# A nanobody against a LamG domain-containing protein

The starting design is a nanobody that lays its three binding loops (CDR1, CDR2 and CDR3) and part of its framework against charged strands and nearby loops of the target, a LamG domain-containing protein from Hymenobacteraceae.

Target: MKQINLLVYSASLALAFTACTPQKPILWNVTPTGLAGQATTVLGNPTQGAGRNGAPAVAFDGVDDGFLIDHNAIAGVDEFTVEVIFKPNAAYPSNIEQRFLHIEDPANPNRRLLLELRLTQDNQWYADFFVKSDNGQLTLMDSTKTHPVNQWATMTLVYKDKKVTGYVNGRPEVTGNLEFLPLPASAKTAIGTRMDKRSWFNGEIETVRFFQTALMPKKYSDGLPTTTQ

Starting design: QVQLQESGGGLVQAGGSLRLSCAASGSISRIIDMGWYRQAPGKQRELVAAIDSRGRLTYANSVKGRFTISRDNAANTVYLQMNSLKPEDTAVYYCNVEVETPKNPKGEYWGQGTQVTVSS

A model of the two together, with the target as the first chain:
């Protein structure tokens, strides 16, 4: 029996079936112990949060809580959507810059994206969407578009055809142009901190969602997606 | 329109000291973050030390107690005092800044790098 020829053909066919490009959301429900099914390093002592209407959430203390996840949910794609449902605490002035979602190729740090926020003196925050690729960088923020701390919000980053758009609570706030080259499968993700373990998030994170296509977020009455879980 | 000028690198014997400086110039409204990274041949670039807009300090574990980062906001300059240098500290050291300019609320800039060589 010539198993080598059958295994080669079967492996090729299996790779074709497993190469179903995700057209569906990838949903990360992170817990205090990490992300099921992915190698996770837990930083500090993240805890169970109060949650949005009792939904599961993770609390981060703004000091040393975070996750390093050995996975990139948007590997190899040329358009995408990244969304975080979160509640930032009042932490001005101790935690002004908070960089709580970071995807980066550790072999080429010029290929990265971050979802960040800045706290203001009057208990508000504004969004900061950062992308960098081999051909440039783009910071998208508008300090006049502020949102209250201690309230649940979404930040959504959408990329297609060199256009980068940042949304808060389903509404576009900032846009710019940059050719963002696909991140490799070897890229890694940090939650609650930037990957070099600084700019710590103080608040709660409910869900991180990824789409391997550019999607406009829906508007909701409170600016938040309807929870189906 | 932001330029970084690094200085202070060189060759030093193990146990010695060096002080790196990085001066940011150009159209700068405010310095947000400043830091030092290093890269040895065949290694990934790593954070050495950073100081944020509130003065919060971050150090790599390998340099804690030996290196000190500081900033002079009036001069838009960041310093790295490197004491008790080891051969393992041999690398190109890069200044990194995040700055506000009149037209950009946040931009990241890198220096060209300065070589630090620690002989045994």
């Amino acid at each position: 029996m010539k198993q080598i020829n059958l295994l080669v053909y079967s492996a090729s066919l299996a790779l074709a079936f497993t190469a179903c490009t995700p057209q569906k959301p990838i949903l990360w429900n992170v817990t205090p112990t990490g992300l099921a099914g992915q190698a996770t390093t837990v930083l500090g002592n993240p805890t169970q949060g109060a949650g949005r209407n009792g939904a599961p959430a993770v609390a981060f203390d703004g000091v040393d809580d975070g996750f390093l996840i050995d996975h990139n949910a948007i590997a190899g794609v040329d358009e995408f959507t990244v969304e975080v449902i979160f509640k930032p605490n009042a932490a001005y002035p101790s935690n002004i810059e908070q960089r709580f979602l970071h995807i980066e190729d550790p072999a080429n740090p010029n290929r990265r994206l971050l979802l960040e926020l800045r706290l203001t003196q009057d208990n508000q925050w504004y969004a900061d969407f950062f992308v960098k690729s081999d051909n440039g960088q783009l910071t998208l923020m508008d300090s006049t578009k502020t949102h209250p701390v201690n309230q649940w919000a979404t930040m959504t980053l959408v990329y297609k055809d060199k256009k980068v758009t940042g949304y808060v609570n389903g509404r576009p706030e900032v846009t710019g142009n940059l050719e963002f080259l696909p991140l490799p499968a070897s890229a890694k993700t940090a939650i609650g901190t930037r990957m070099d373990k600084r700019s710590w998030f103080n608040g709660e994170i409910e869900t991180v969602r990824f789409f391997q296509t550019a999607l406009m977020p829906k508007k909701y009455s409170d600016g938040l997606p309807t929870t189906t879980q | 329109q932001v330029q970084l000028q690094e200085s202070g690198g060189g060759l030093v014997q193990a146990g010695g000291s060096l002080r790196l400086s990085c001066a940011a110039s150009g159209s700068i409204s405010r310095i947000i973050d400043m830091g030092w990274y290093r890269q040895a041949p065949g290694k990934q670039r790593e954070l050495v030390a950073a100081i944020d807009s509130r003065g919060r300090l971050t150090y790599a574990n390998s340099v804690k107690g030996r290196f000190t980062i500081s900033r002079d906001n009036a001069a838009n300059t960041v310093y790295l005092q490197m004491n008790s240098l080891k051969p393992e500290d041999t690398a190109v050291y890069y200044c990194n800044v995040e700055v506000e300019t009149p037209k950009n609320p946040k931009g990241e800039y890198w220096g060209q790098g300065t070589q630090v060589t620690v002989s045994s």

Every structure and binding outcome here is computed rather than measured. Numbering runs sequentially along each chain, not by an antibody scheme. Each candidate carries replacements in the binder and is compared with the parent sequence, the best design so far.

## CDR2 and its neighbours

What does Asp33Asn + Arg54Lys do? Asp33 in CDR1 forms salt bridges with target Arg99 and Arg198, while Arg54 in CDR2 rests against target Pro93 and Ile96.

Prediction: Computed binding drops sharply, with no reliable pose. Neutral asparagine cannot form salt bridges, though lysine may share the blame.

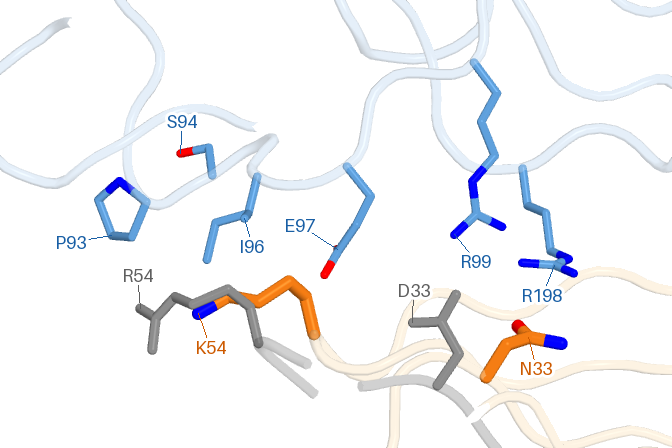
Asp33Asn + Arg54Lys near target Pro93, Ile96, Arg99 and Arg198, with old side chains gray, new ones orange and target residues blue. Here and below, any dashes link polar atoms that lie close in one sampled model; the description keeps to bonds found in a majority of the models.

How does Arg56Ser + Thr58Asn fare? In CDR2, Arg56 hydrogen-bonds to the backbone of target Gly62, and Thr58 grazes target Lys197 and Arg198.

Prediction: A large predicted loss leaves the pose uncertain. Serine is probably too short to reach Gly62, but either replacement could be responsible.

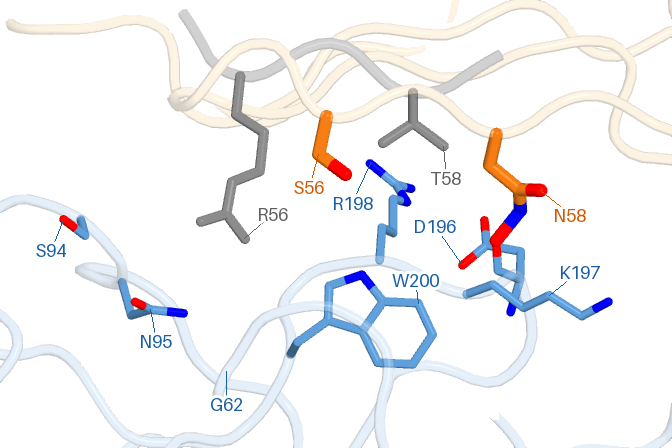
Arg56Ser + Thr58Asn near target Gly62, Lys197 and Arg198.

What about Arg54Val + Thr58Gln? Besides its packing, Arg54 hydrogen-bonds to the backbone of target Pro93; Thr58 makes only glancing contact.

Prediction: Computed binding goes down. Val54 touches only target Ile96, while Gln58 leans on target Arg198 and hydrogen-bonds to Trp200. The new contacts may not repay those lost.

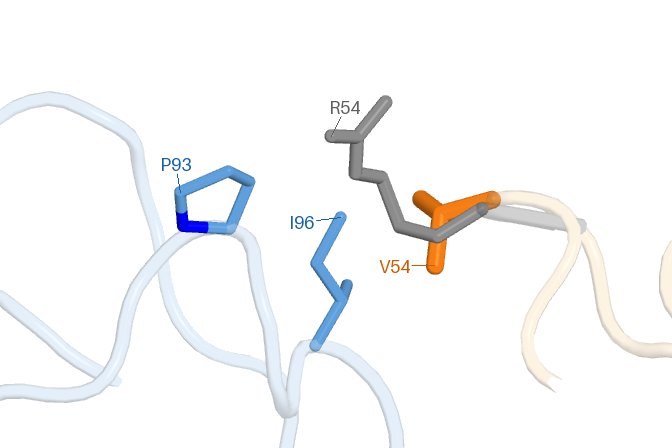
Arg54Val beside target Pro93 and Ile96.

What follows from Ser53Tyr + Gly107Lys? Ser53 in CDR2 hydrogen-bonds to target Glu97, and Gly107 in CDR3 brushes target Gln137.

Prediction: The result is a predicted loss. Tyr53 lies against target Ile96 and Glu97, and Lys107 against Gln137. Serine's hydrogen bond and binder Arg54's packing both disappear, suggesting that the ring crowds its neighbour.

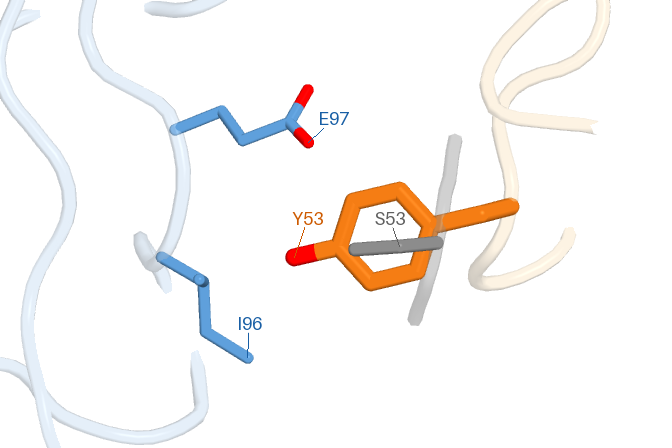
Ser53Tyr beside target Ile96 and Glu97.

## CDR3 and the target's strands

How does Asn96Tyr + Glu108Val compare? Asn96 scarcely meets target Arg198. Glu108 pairs with target Arg112 and Lys132, and its backbone hydrogen-bonds to Gln137.

Prediction: Computed binding falls steeply, and no dependable pose emerges. Valine leaves two positive charges without their partner, and tyrosine's bulk may add to the cost.

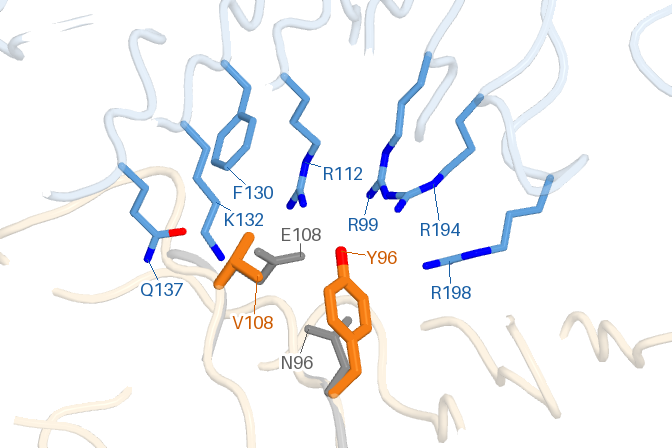
Asn96Tyr + Glu108Val laid onto the earlier pose, near target Arg112, Lys132 and Arg198.

What does Glu98Gln do alone? Glu98 forms salt bridges with target Arg99 and Arg194.

Prediction: The predicted loss is large, with no trustworthy pose. Glutamine keeps nearly the same shape, so the negative charge is probably what matters.

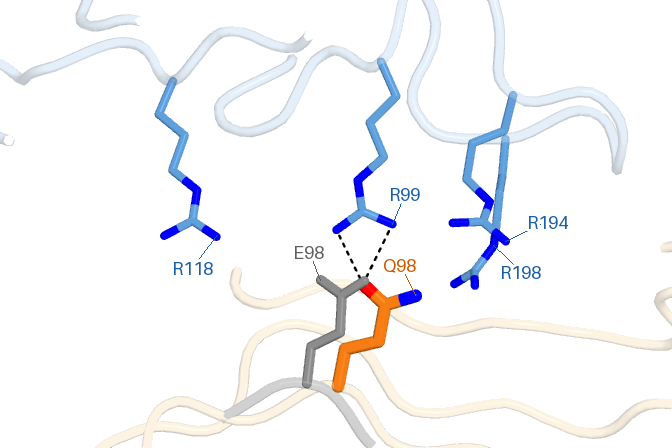
Glu98Gln near target Arg99 and Arg194.

How does Pro105Trp + Lys106Leu turn out? Pro105 rests on target Met141. Lys106 pairs with target Glu116 and Asp128, and meets Thr139 through packing and a backbone hydrogen bond.

Prediction: Computed binding goes far down, and the placement is uncertain. Leucine cannot pair with the acids, and losing proline may also loosen the loop.

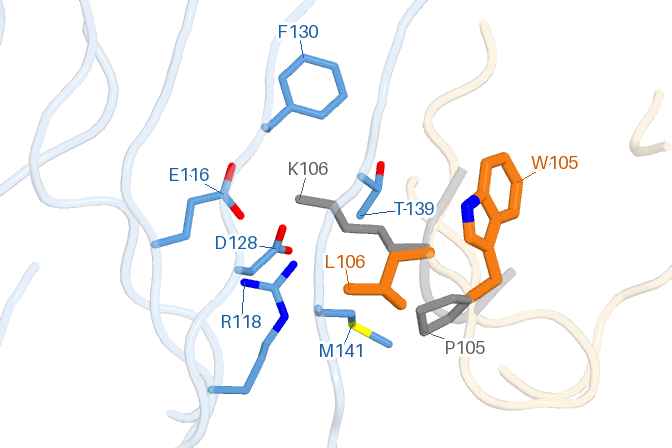
Pro105Trp + Lys106Leu near target Glu116, Asp128, Thr139 and Met141.

## Positions around target Glu97 and Arg198

What is the effect of Thr58Leu? Thr58 lies just within reach of target Lys197 and Arg198.

Prediction: A large predicted loss follows, without a reliable pose. Threonine's faint contacts do not explain it, though a larger, oily side chain may suit this charged patch poorly.

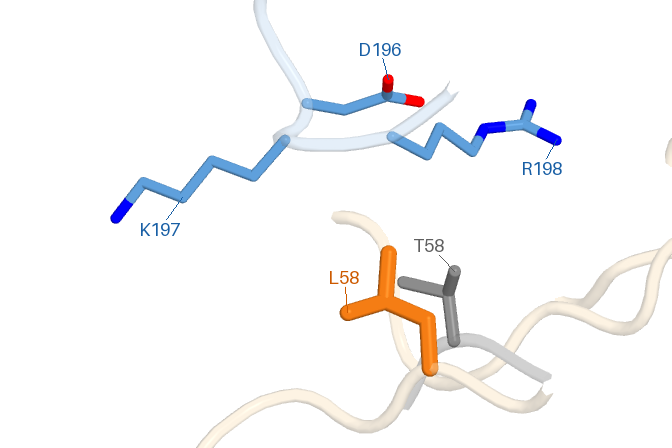
Thr58Leu near target Asp196, Lys197 and Arg198.

What happens with Asp33Tyr + Ser53Arg? Asp33 bridges two target arginines but sits near the like-charged Glu97, Ser53's hydrogen-bond partner.

Prediction: Computed binding is much lower, and no pose is convincing. Any relief from repulsion is probably outweighed by lost salt bridges or added bulk.

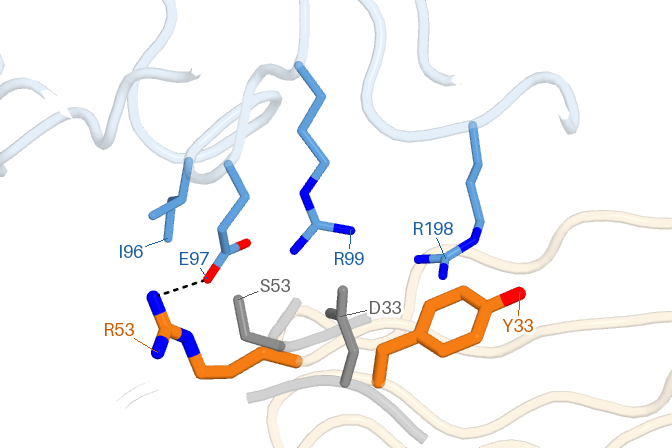
Asp33Tyr + Ser53Arg near target Glu97, Arg99 and Arg198.

Where does Ile32Asp + Glu108Thr lead? Ile32 in CDR1 lies against target Glu97, while Glu108 pairs with target Arg112 and Lys132.

Prediction: It brings a heavy predicted loss and an unresolved pose. Aspartate would put one acid beside another, and threonine removes a paired charge; either could hurt.

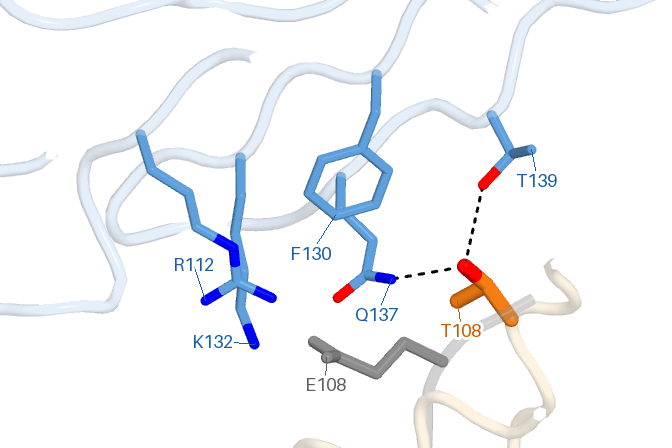
Glu108Thr near target Arg112, Lys132 and Gln137.

## The loops in and around the interface

What does Val99Ala change? Binder Val99, in CDR3, has no lasting contact with the target.

Prediction: Computed binding goes up, and this candidate becomes the parent sequence. Ala99 makes no steady contact either. Binder Arg56 gains a hydrogen bond to the backbone of target Val63, while Arg54 stops packing against Pro93, so the effect is probably indirect.

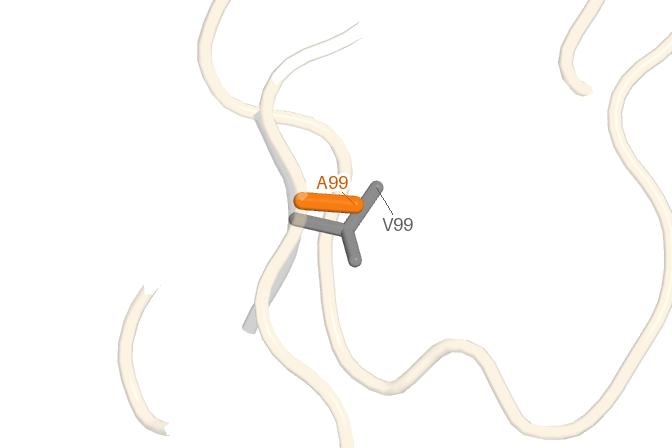
Val99Ala, with no target residue close enough to draw.

How does Ser29Thr + Glu108Asp perform? Ser29 in CDR1 has no steady target partner; Glu108 bridges target Arg112 and Lys132.

Prediction: This is a predicted gain, and both replacements carry forward. Asp108 keeps the salt bridges and the backbone bond to target Gln137. Thr29 remains without a partner, and binder Ile32 leaves target Glu97. Keeping the charge probably preserves the site, but the contacts do not explain the gain.

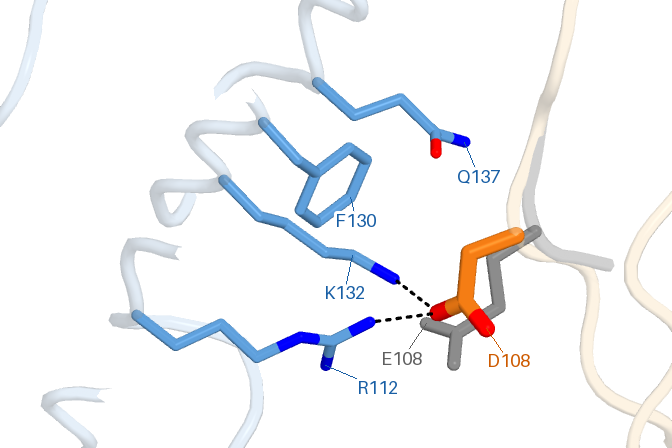
Glu108Asp near target Arg112, Lys132 and Gln137.

What does Asp33Gly do by itself? Asp33 faces target Arg99 and Arg198, close to Glu97.

Prediction: Computed binding plunges, leaving no credible pose. With asparagine and tyrosine also appearing in losing candidates, this single replacement suggests that the salt bridges outweigh the nearby repulsion.

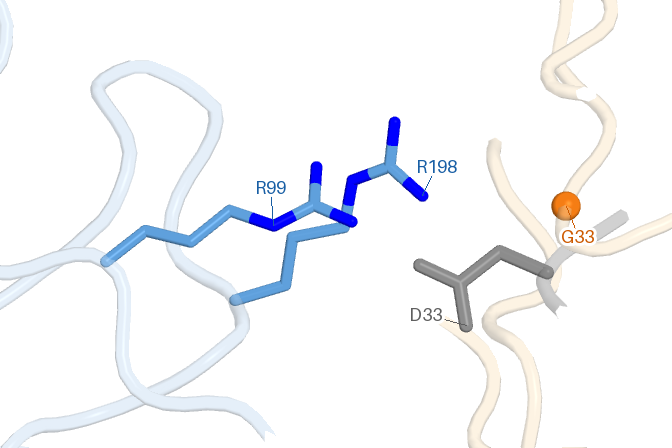
Asp33Gly near target Arg99 and Arg198.

What comes of Arg56Lys + Ala99Val? Arg56 hydrogen-bonds to the backbone of target Gly62. Ala99, which has no steady contact, reverts to the starting residue.

Prediction: Computed binding rises, and both replacements are kept. Neither new residue holds a steady contact. Binder Tyr37 gains packing against target Asp196, and Asp108 adds a backbone hydrogen bond to target Lys132, while binder Glu98 loses target Arg194 and nears Glu97. The interface may have settled differently, but neither replacement can be credited alone.

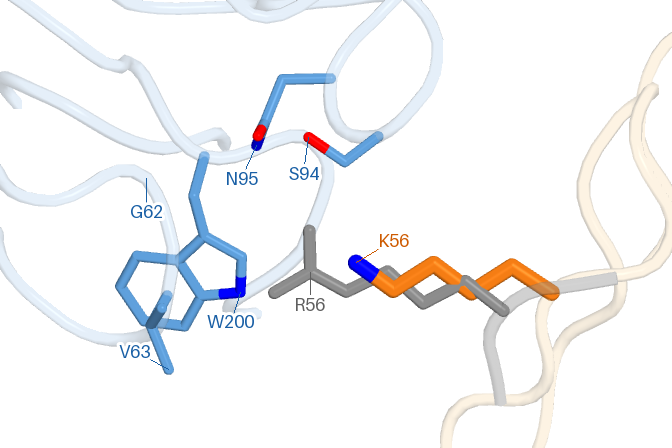
Arg56Lys near target Gly62, Val63 and Trp200.

## What the target wants

The best design carries Ser29Thr + Arg56Lys + Glu108Asp, with a large predicted gain over the start and a confidently modelled interface.

Final design: QVQLQESGGGLVQAGGSLRLSCAASGSITRIIDMGWYRQAPGKQRELVAAIDSRGKLTYANSVKGRFTISRDNAANTVYLQMNSLKPEDTAVYYCNVEVETPKNPKGDYWGQGTQVTVSS

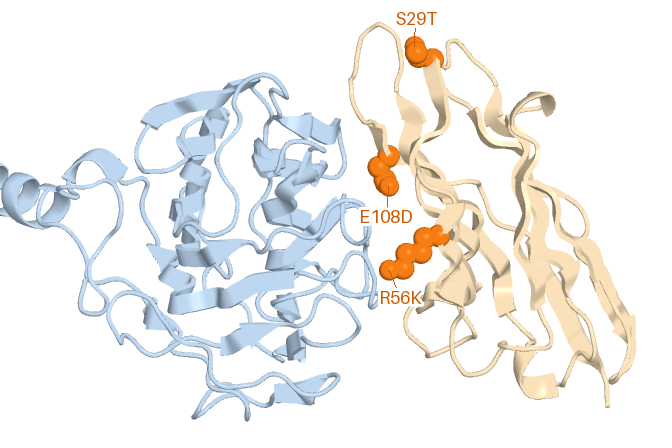
The final complex, with the target pale blue, the binder pale orange and side chains that differ from the start as orange spheres.

The predictions favor matched charges. They call for acids at binder positions 33, 98 and 108, facing target Arg198, Arg99 and the Arg112/Lys132 pair respectively, and for lysine at 106, facing target Glu116 and Asp128. Single replacements support 33 and 98; the evidence for 106 and 108 comes from paired ones.

Around these, binder Pro105 rests on target Met141 and binder Arg54 on target Ile96. Framework Tyr37, never varied, hydrogen-bonds to target Asp196 and Arg198. The predictions also favor keeping the small, polar Ser53 and Thr58 in CDR2. They argue against enlarging those two or neutralizing the paired charges, even where a like charge sits nearby.